Designing a minibinder against peptidyl-prolyl cis-trans isomerase Pin4

Target, Pin4: MGKGNAKNSGGGDKKSKAKAGDAKDDSKGKMKGAQSVNVRHILCEKFSKKEEALEKIRNGAKFDEVAREYSEDKARQGGSLGWKSKGELELPFEEVAFSLEQSTTGNPKIGEAKTGYGYHIIMVEGRK

Starting binder: LREVLRRVERAEEDAKEAYAYLKEAKKSMNGRRAEEAERILRMIEDIIDDLFKMEMILKRLIAQ

Backbone model:
Amino acid sequence: MGKGNAKNSGGGDKKSKAKAGDAKDDSKGKMKGAQSVNVRHILCEKFSKKEEALEKIRNGAKFDEVAREYSEDKARQGGSLGWKSKGELELPFEEVAFSLEQSTTGNPKIGEAKTGYGYHIIMVEGRK
Amino acid sequence: LREVLRRVERAEEDAKEAYAYLKEAKKSMNGRRAEEAERILRMIEDIIDDLFKMEMILKRLIAQ
Repeated sequence: MGKGNAKNSGGGDKKSKAKAGDAKDDSKGKMKGAQSVNVRHILCEKFSKKEEALEKIRNGAKFDEVAREYSEDKARQGGSLGWKSKGELELPFEEVAFSLEQSTTGNPKIGEAKTGYGYHIIMVEGRK
Repeated sequence: LREVLRRVERAEEDAKEAYAYLKEAKKSMNGRRAEEAERILRMIEDIIDDLFKMEMILKRLIAQ
């Protein structure tokens, strides 16, 4: 089970931070590289709670509604953290967030990260 | 400390794999067998959480 970090199996690690050289090459380059993301997350301390939340999202529940029920951070805001620039987030969270495509709470594209705070399910509503 | 971290991370992945397999197998169980499978699943969940906590502590110690 390779869910340790982002849920993006082998391909997901092509996101930022590959190492070396990549920082100079803007091959995805039509974007100047996002400097900020408008991000939501669901934070759970327990694995079982995070898995339950994830299952609901995969079965079609809206991300913000699941966050209100399950998240241990910003639950009343549907998990919304607002706009965040690089350097403002825990590194594992930031790596996932900046790799995600923009999506909506009704059709979220999600990633997963682990931090000292627990298990995160993450989506991005904006990039700029 | 890095070798200990690698072992803990491996154990965490193995535990998640066992969890997934048992969860799937439980779908075809009933009665007492399903109840015992559920007990094991709850134990594995706790093990995963403990391994995760160990991973975080080890990473902090290594960063010092």

All structures and binding outcomes here are model predictions, and experiments might show something different.

1. E13I+D49V+F52V on the binder: predicted binding is down against the starting design, which remains the running best. Originally, binder D49 hydrogen-bonds to target Y119 and the F47 backbone, while binder F52 lies against target K114, G118 and Y119. Binder E13 has no lasting contact. The variant cannot be placed reliably, perhaps because valine supplies neither side-chain hydrogen bonds nor a broad ring.

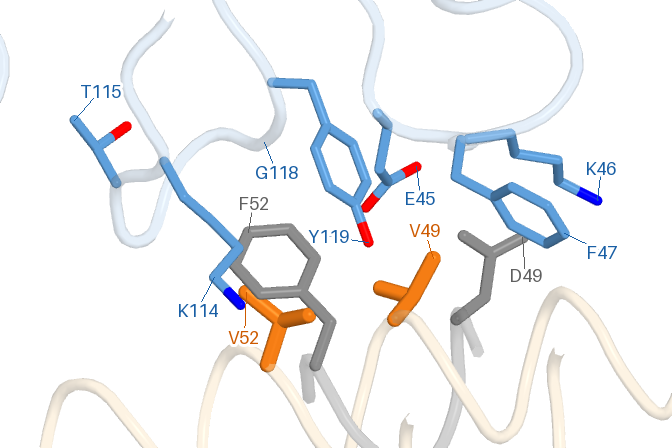
F52V and D49V near target K46, F47, K114 and Y119, with old side chains gray, new ones orange and target residues blue. Each close-up shows one of several predicted models, with close polar atoms joined by dashes; the description keeps to bonds found in a majority of the models.

2. The predicted interaction between the target and the E12L+E17Q+K23A variant suffers badly, and no dependable binding position emerges. Leucine cannot keep the salt bridge from binder E12, on the first helix, to target K114. That loss is a plausible cause, since binder K23 only grazes target E55 and binder E17 has no regular partner.

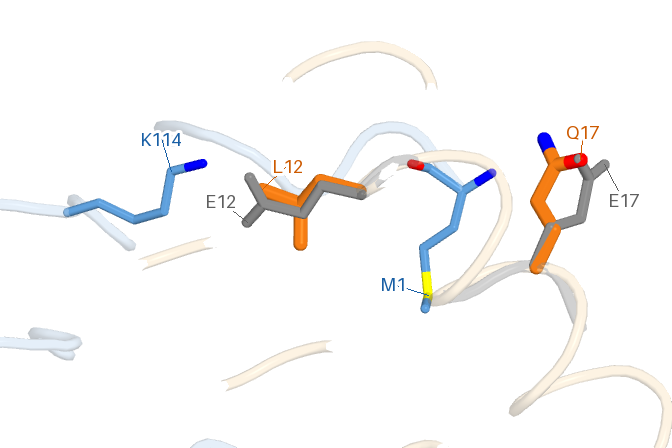
E12L and E17Q, overlaid on the earlier pose, with target M1 and K114.

3. The E13M+E45Q variant, set against the running best, is predicted to be a much weaker binder. Binder E45, on the second helix, rests against target F47 and S48, whereas binder E13 makes no consistent contact. Glutamine keeps the size of glutamate but drops its charge, which may matter near target K46, though the variant's placement is too uncertain to tell.

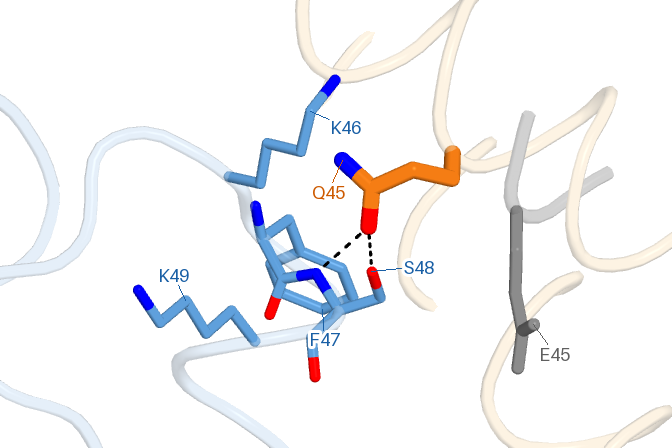
E45Q beside target K46, F47 and S48.

4. With the running best as the baseline, D49N+E55K sharply lowers predicted affinity and leaves no trustworthy complex. Binder E55 forms a salt bridge with target K114, so lysine would turn attraction into repulsion. Asparagine may also disturb the hydrogen bonds of binder D49, and the two effects cannot be separated.

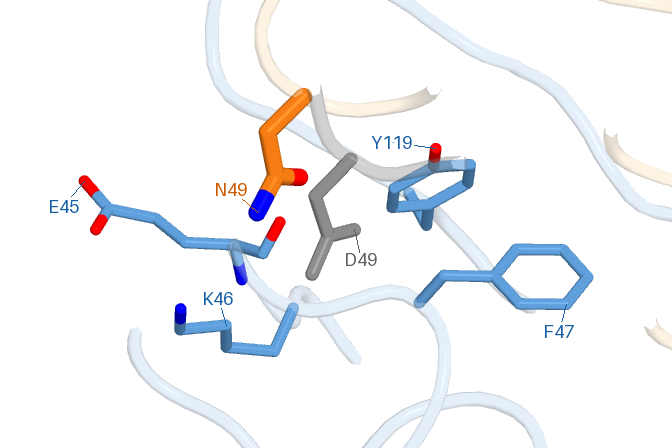
D49N among target E45, K46, F47 and Y119.

5. After I48P+F52T, the binder is expected to hold the target far more loosely than the running best does. Binder I48 sits against target F47, and binder F52 covers the patch around target G118. No convincing arrangement replaces these contacts. Proline tends to break helices and threonine is much smaller than phenylalanine, so both fold and packing may suffer.

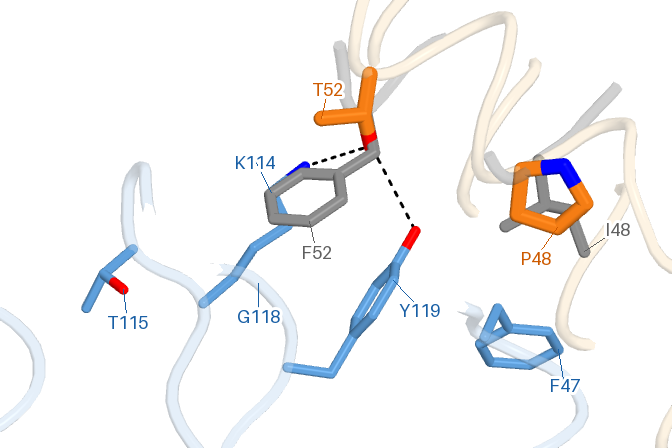
F52T and I48P with target F47, K114, G118 and Y119.

6. Against the running best, E12L+E17P+F52L likely loses heavily on predicted binding. The binder gives up the E12 charge that pairs with target K114, loses the ring at 52 and takes a proline into its first helix. Any of these could explain why it finds no settled position.

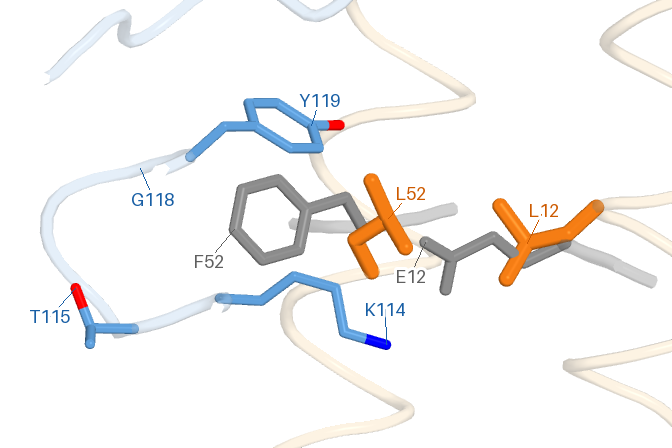
F52L and E12L near target K114, G118 and Y119.

7. E45A+I48A+F52A on the binder: computed binding is far below the running best. The original side chains run along one face of the second helix, reaching from target F47 and S48 across to K114 and Y119. Alanine suits a helix, so the lack of a reliable complex probably reflects lost contact surface more than a damaged fold.

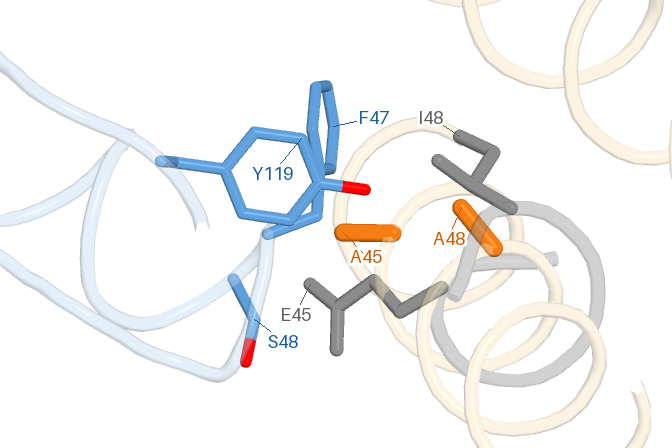
E45A and I48A facing target F47, S48 and Y119.

8. The modelled interaction between the target and the K16Q+Y21E variant benefits, and this becomes the running best. Binder K16 leans on target F47 but brings a positive charge close to target K114. Glutamine keeps the packing without the repulsion, a likely source of the gain. Binder position 21 has no stable contact before or after, but both substitutions carry forward.

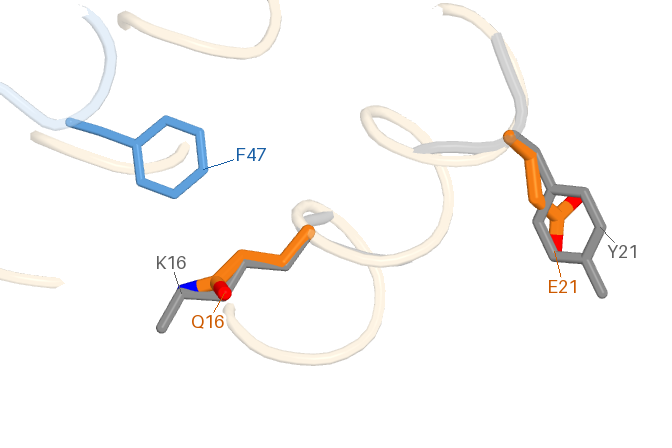
K16Q and Y21E with target F47, the old binder overlaid on the new pose.

9. The E9Q+E45D+F52Y variant, set against the running best, is a weaker binder in the prediction. Binder D45 gains a salt bridge to target K46 and hydrogen bonds to S48, and binder Y52 hydrogen-bonds to the backbone of target T115 and G118. Binder position 9 stays uninvolved, while binder D49 loses its packing and hydrogen bonds. New polar contacts do not guarantee a gain, possibly because they must repay the cost of shedding water.

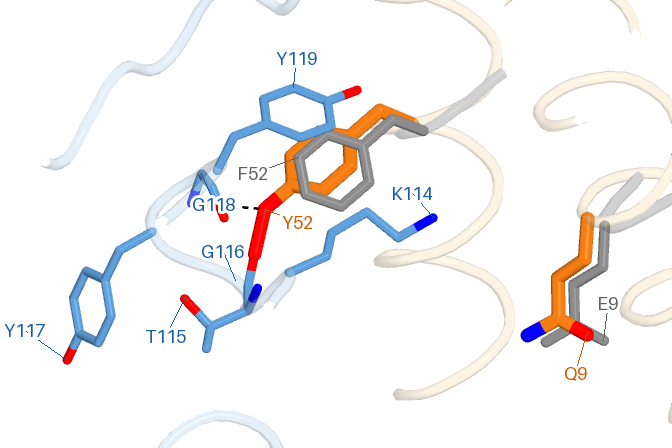
F52Y and E9Q, with target K114, T115, G118 and Y119.

10. With the running best as the baseline, E9Q+E12Q+F52A greatly lowers computed affinity, and the binding position becomes uncertain. Binder E12 pairs with the charge of target K114 while binder F52 presses against the same residue. Removing both the acid and the ring plausibly undoes this part of the interface.

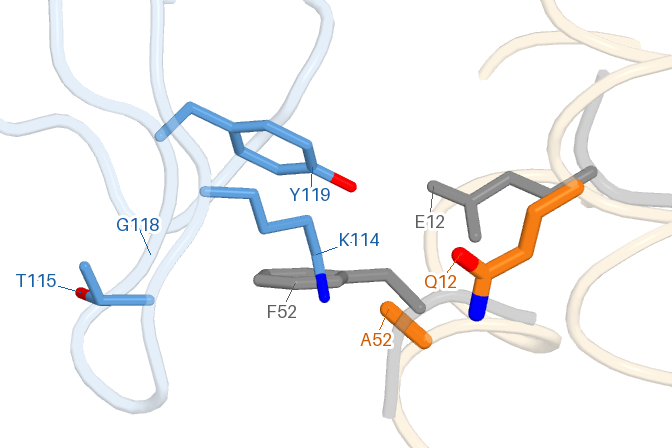
F52A and E12Q around target K114, G118 and Y119.

11. After E45D+E55R+K59N, the binder is predicted to hold the target more loosely than the running best does. It shifts, and binder D45 again engages target K46 and S48 as binder D49 loses its bonds. Binder R55 now puts a positive charge beside target K114 where a salt bridge stood, a likely penalty. Binder position 59 has no lasting contact either way.

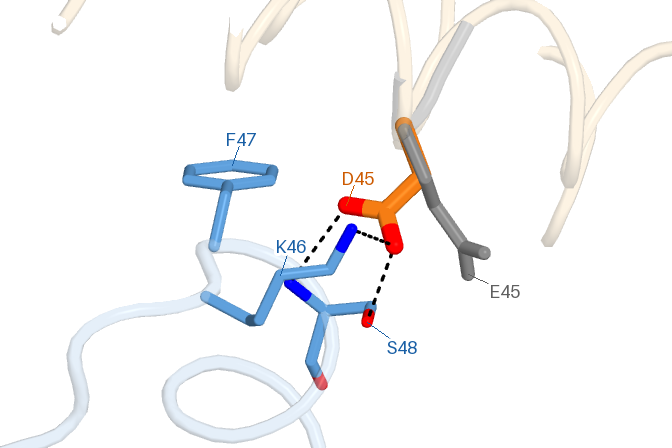
E45D with target K46, F47 and S48, the old binder overlaid on the new pose.

12. Against the running best, E45R+I48F likely loses by a wide margin on modelled binding. Binder E45 and I48 touch target S48 and F47 respectively, but their replacements cannot be located with confidence. Arginine may be repelled by target K46, and phenylalanine may crowd target F47.

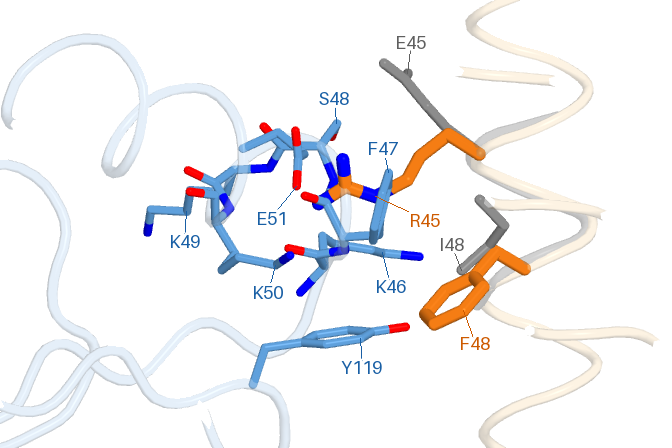
E45R and I48F, overlaid on the earlier pose, near target K46, F47 and S48.

13. D49H+F52Y on the binder: predicted binding is about flat, and the running best stays. In a shifted complex, binder H49 lies against target E45 and K46 without the aspartate's hydrogen bonds. Binder Y52 keeps packing with target K114 and bonds to the backbone of T115, G116 and G118. Gains and losses may cancel, and the pair is at least tolerated.

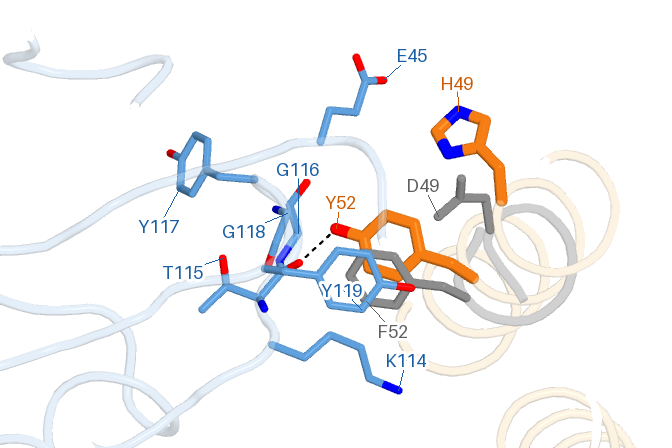
F52Y and D49H with target E45, K114, T115, G116 and G118.

14. The computed interaction between the target and the Y19F+E45A+F52L variant suffers greatly. Binder F19 retains target F47 and adds E51, but binder A45 only brushes target F47 and S48. Binder L52 keeps target K114 and Y119 while losing G118. Thinner packing from the smaller side chains at 45 and 52 is a reasonable explanation, though no substitution is isolated.

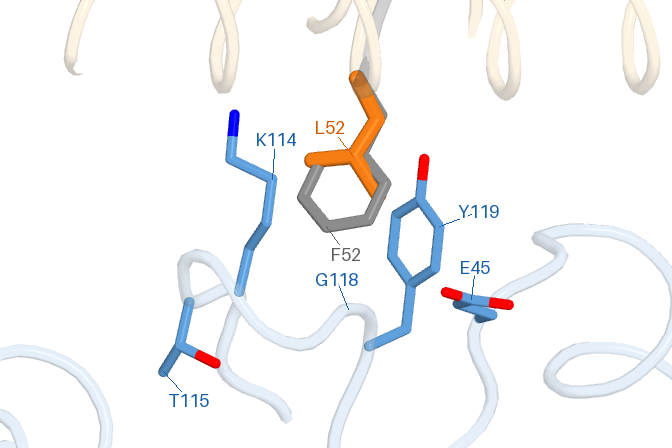
F52L near target K114, G118 and Y119, the old binder overlaid on the new pose.

15. The E9Q+A20V+E45D variant, set against the running best, is predicted to be a much stronger binder and takes its place. Binder V20 reaches target F47, which alanine did not, and binder D45 bonds to target K46 and S48. As the binder shifts, its D46 also pairs with target K46 and its Q16 hydrogen-bonds to target Y119, while its D49 loses its earlier contacts. Binder Q9 still has no partner. Variant 9 shares E9Q+E45D, so the difference points to adding V20, keeping F52, or both.

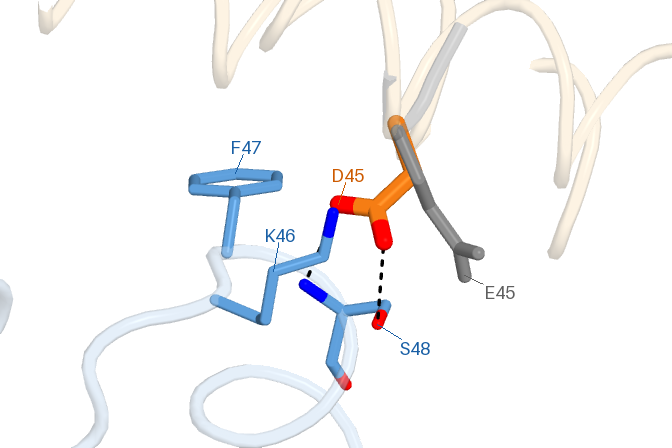
E45D against target K46, F47 and S48, with the old binder superimposed on the new pose.

16. With the running best as the baseline, E12K+I48V steeply lowers expected affinity and yields no credible placement. Binder E12 now bonds to both target K114 and Y119, and lysine would face K114 with a like charge. Valine also shortens the side chain that meets target F47, which may add to the loss.

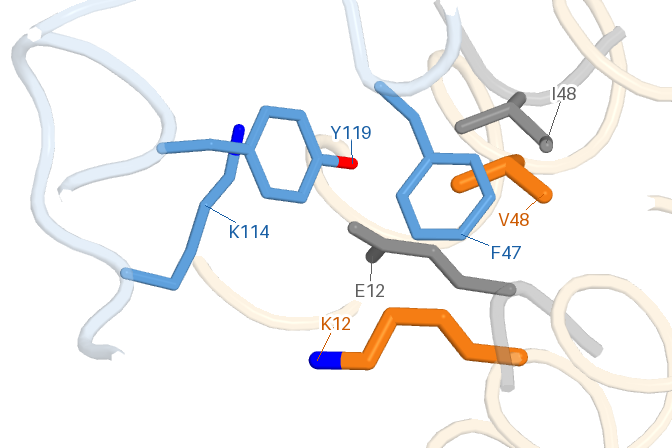
I48V and E12K with target F47, K114 and Y119.

17. After Q16W+D49K+E55Y, the modelled binder holds on far more loosely than the running best does, with no well-defined position. Tryptophan may be too bulky where binder Q16 meets target F47 and Y119, and tyrosine cannot keep the salt bridge from binder E55 to target K114. Lysine at 49 might suit nearby target E45, but any benefit is hidden.

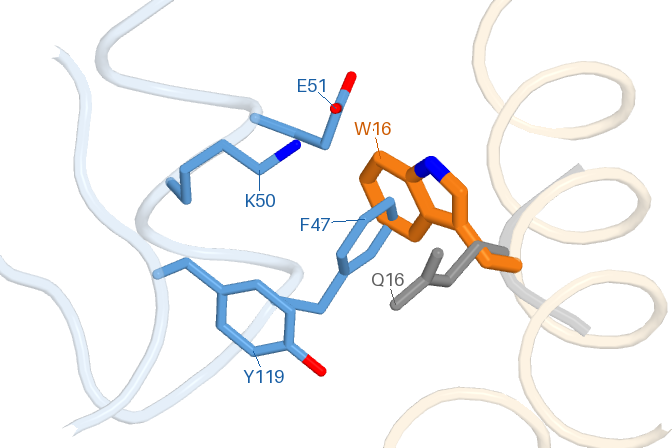
Q16W, overlaid on the earlier pose, near target F47, K50, E51 and Y119.

18. Against the running best, R10E+D49H+I57R likely wins on predicted binding, and all three substitutions are kept. Since the shift in variant 15, binder D49 sits near the like charge of target E45. Histidine removes that conflict and rests against target E45 and K46. This may explain the contrast with variant 13, where the aspartate still has hydrogen bonds to lose. Binder positions 10 and 57 make no persistent contact before or after, although indirect effects remain possible.

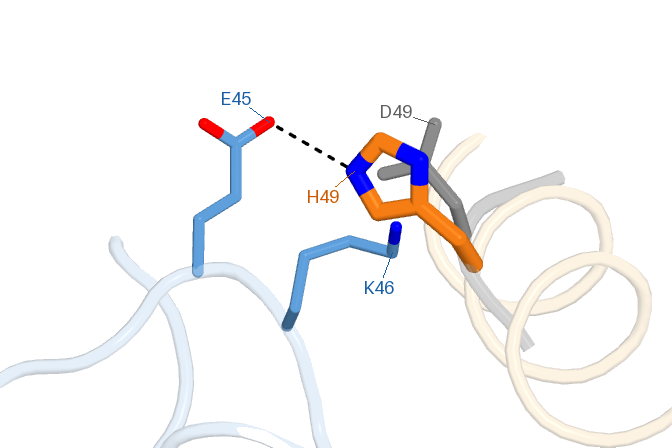
D49H beside target E45 and K46.

The best design overall is variant 18, which carries E9Q+R10E+K16Q+A20V+Y21E+E45D+D49H+I57R. It is predicted to bind far better than the start, through a confidently modelled interface.

Final binder: LREVLRRVQEAEEDAQEAYVELKEAKKSMNGRRAEEAERILRMIDDIIHDLFKMEMRLKRLIAQ

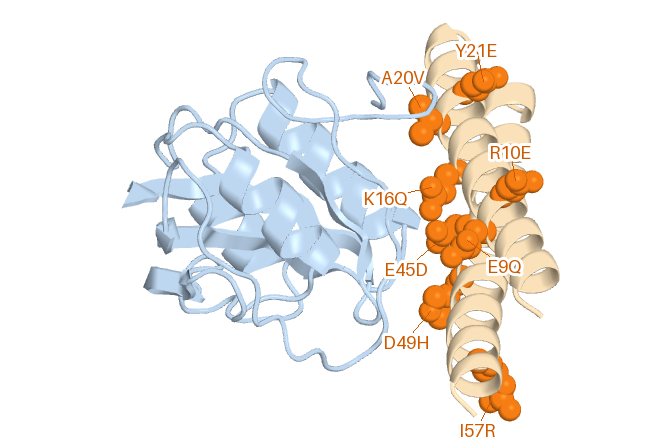
The whole final complex, with the target pale blue, the binder pale orange and side chains that differ from the start as orange spheres.

The predictions favor a binder that surrounds target F47 with close packing, here from Q16, Y19, V20 and I48. They also favor an aromatic ring at binder position 52, where phenylalanine covers target K114, G116 and G118, with binder M56 alongside. Every variant with a smaller residue at 52 fares worse, though always in company with other substitutions.

Around this core, the preferred charges complement the target. Binder E12 and E55 pair with target K114, binder D45 and D46 with target K46, and binder K23 with target E55. The short aspartate at 45 also hydrogen-bonds to target S48. Glutamine at binder position 16 and histidine at 49 appear to suit sites where the original charges meet their like. The predictions argue against positive charges near target K114 or K46, prolines within the helices, and trimming or greatly enlarging the side chains around target F47.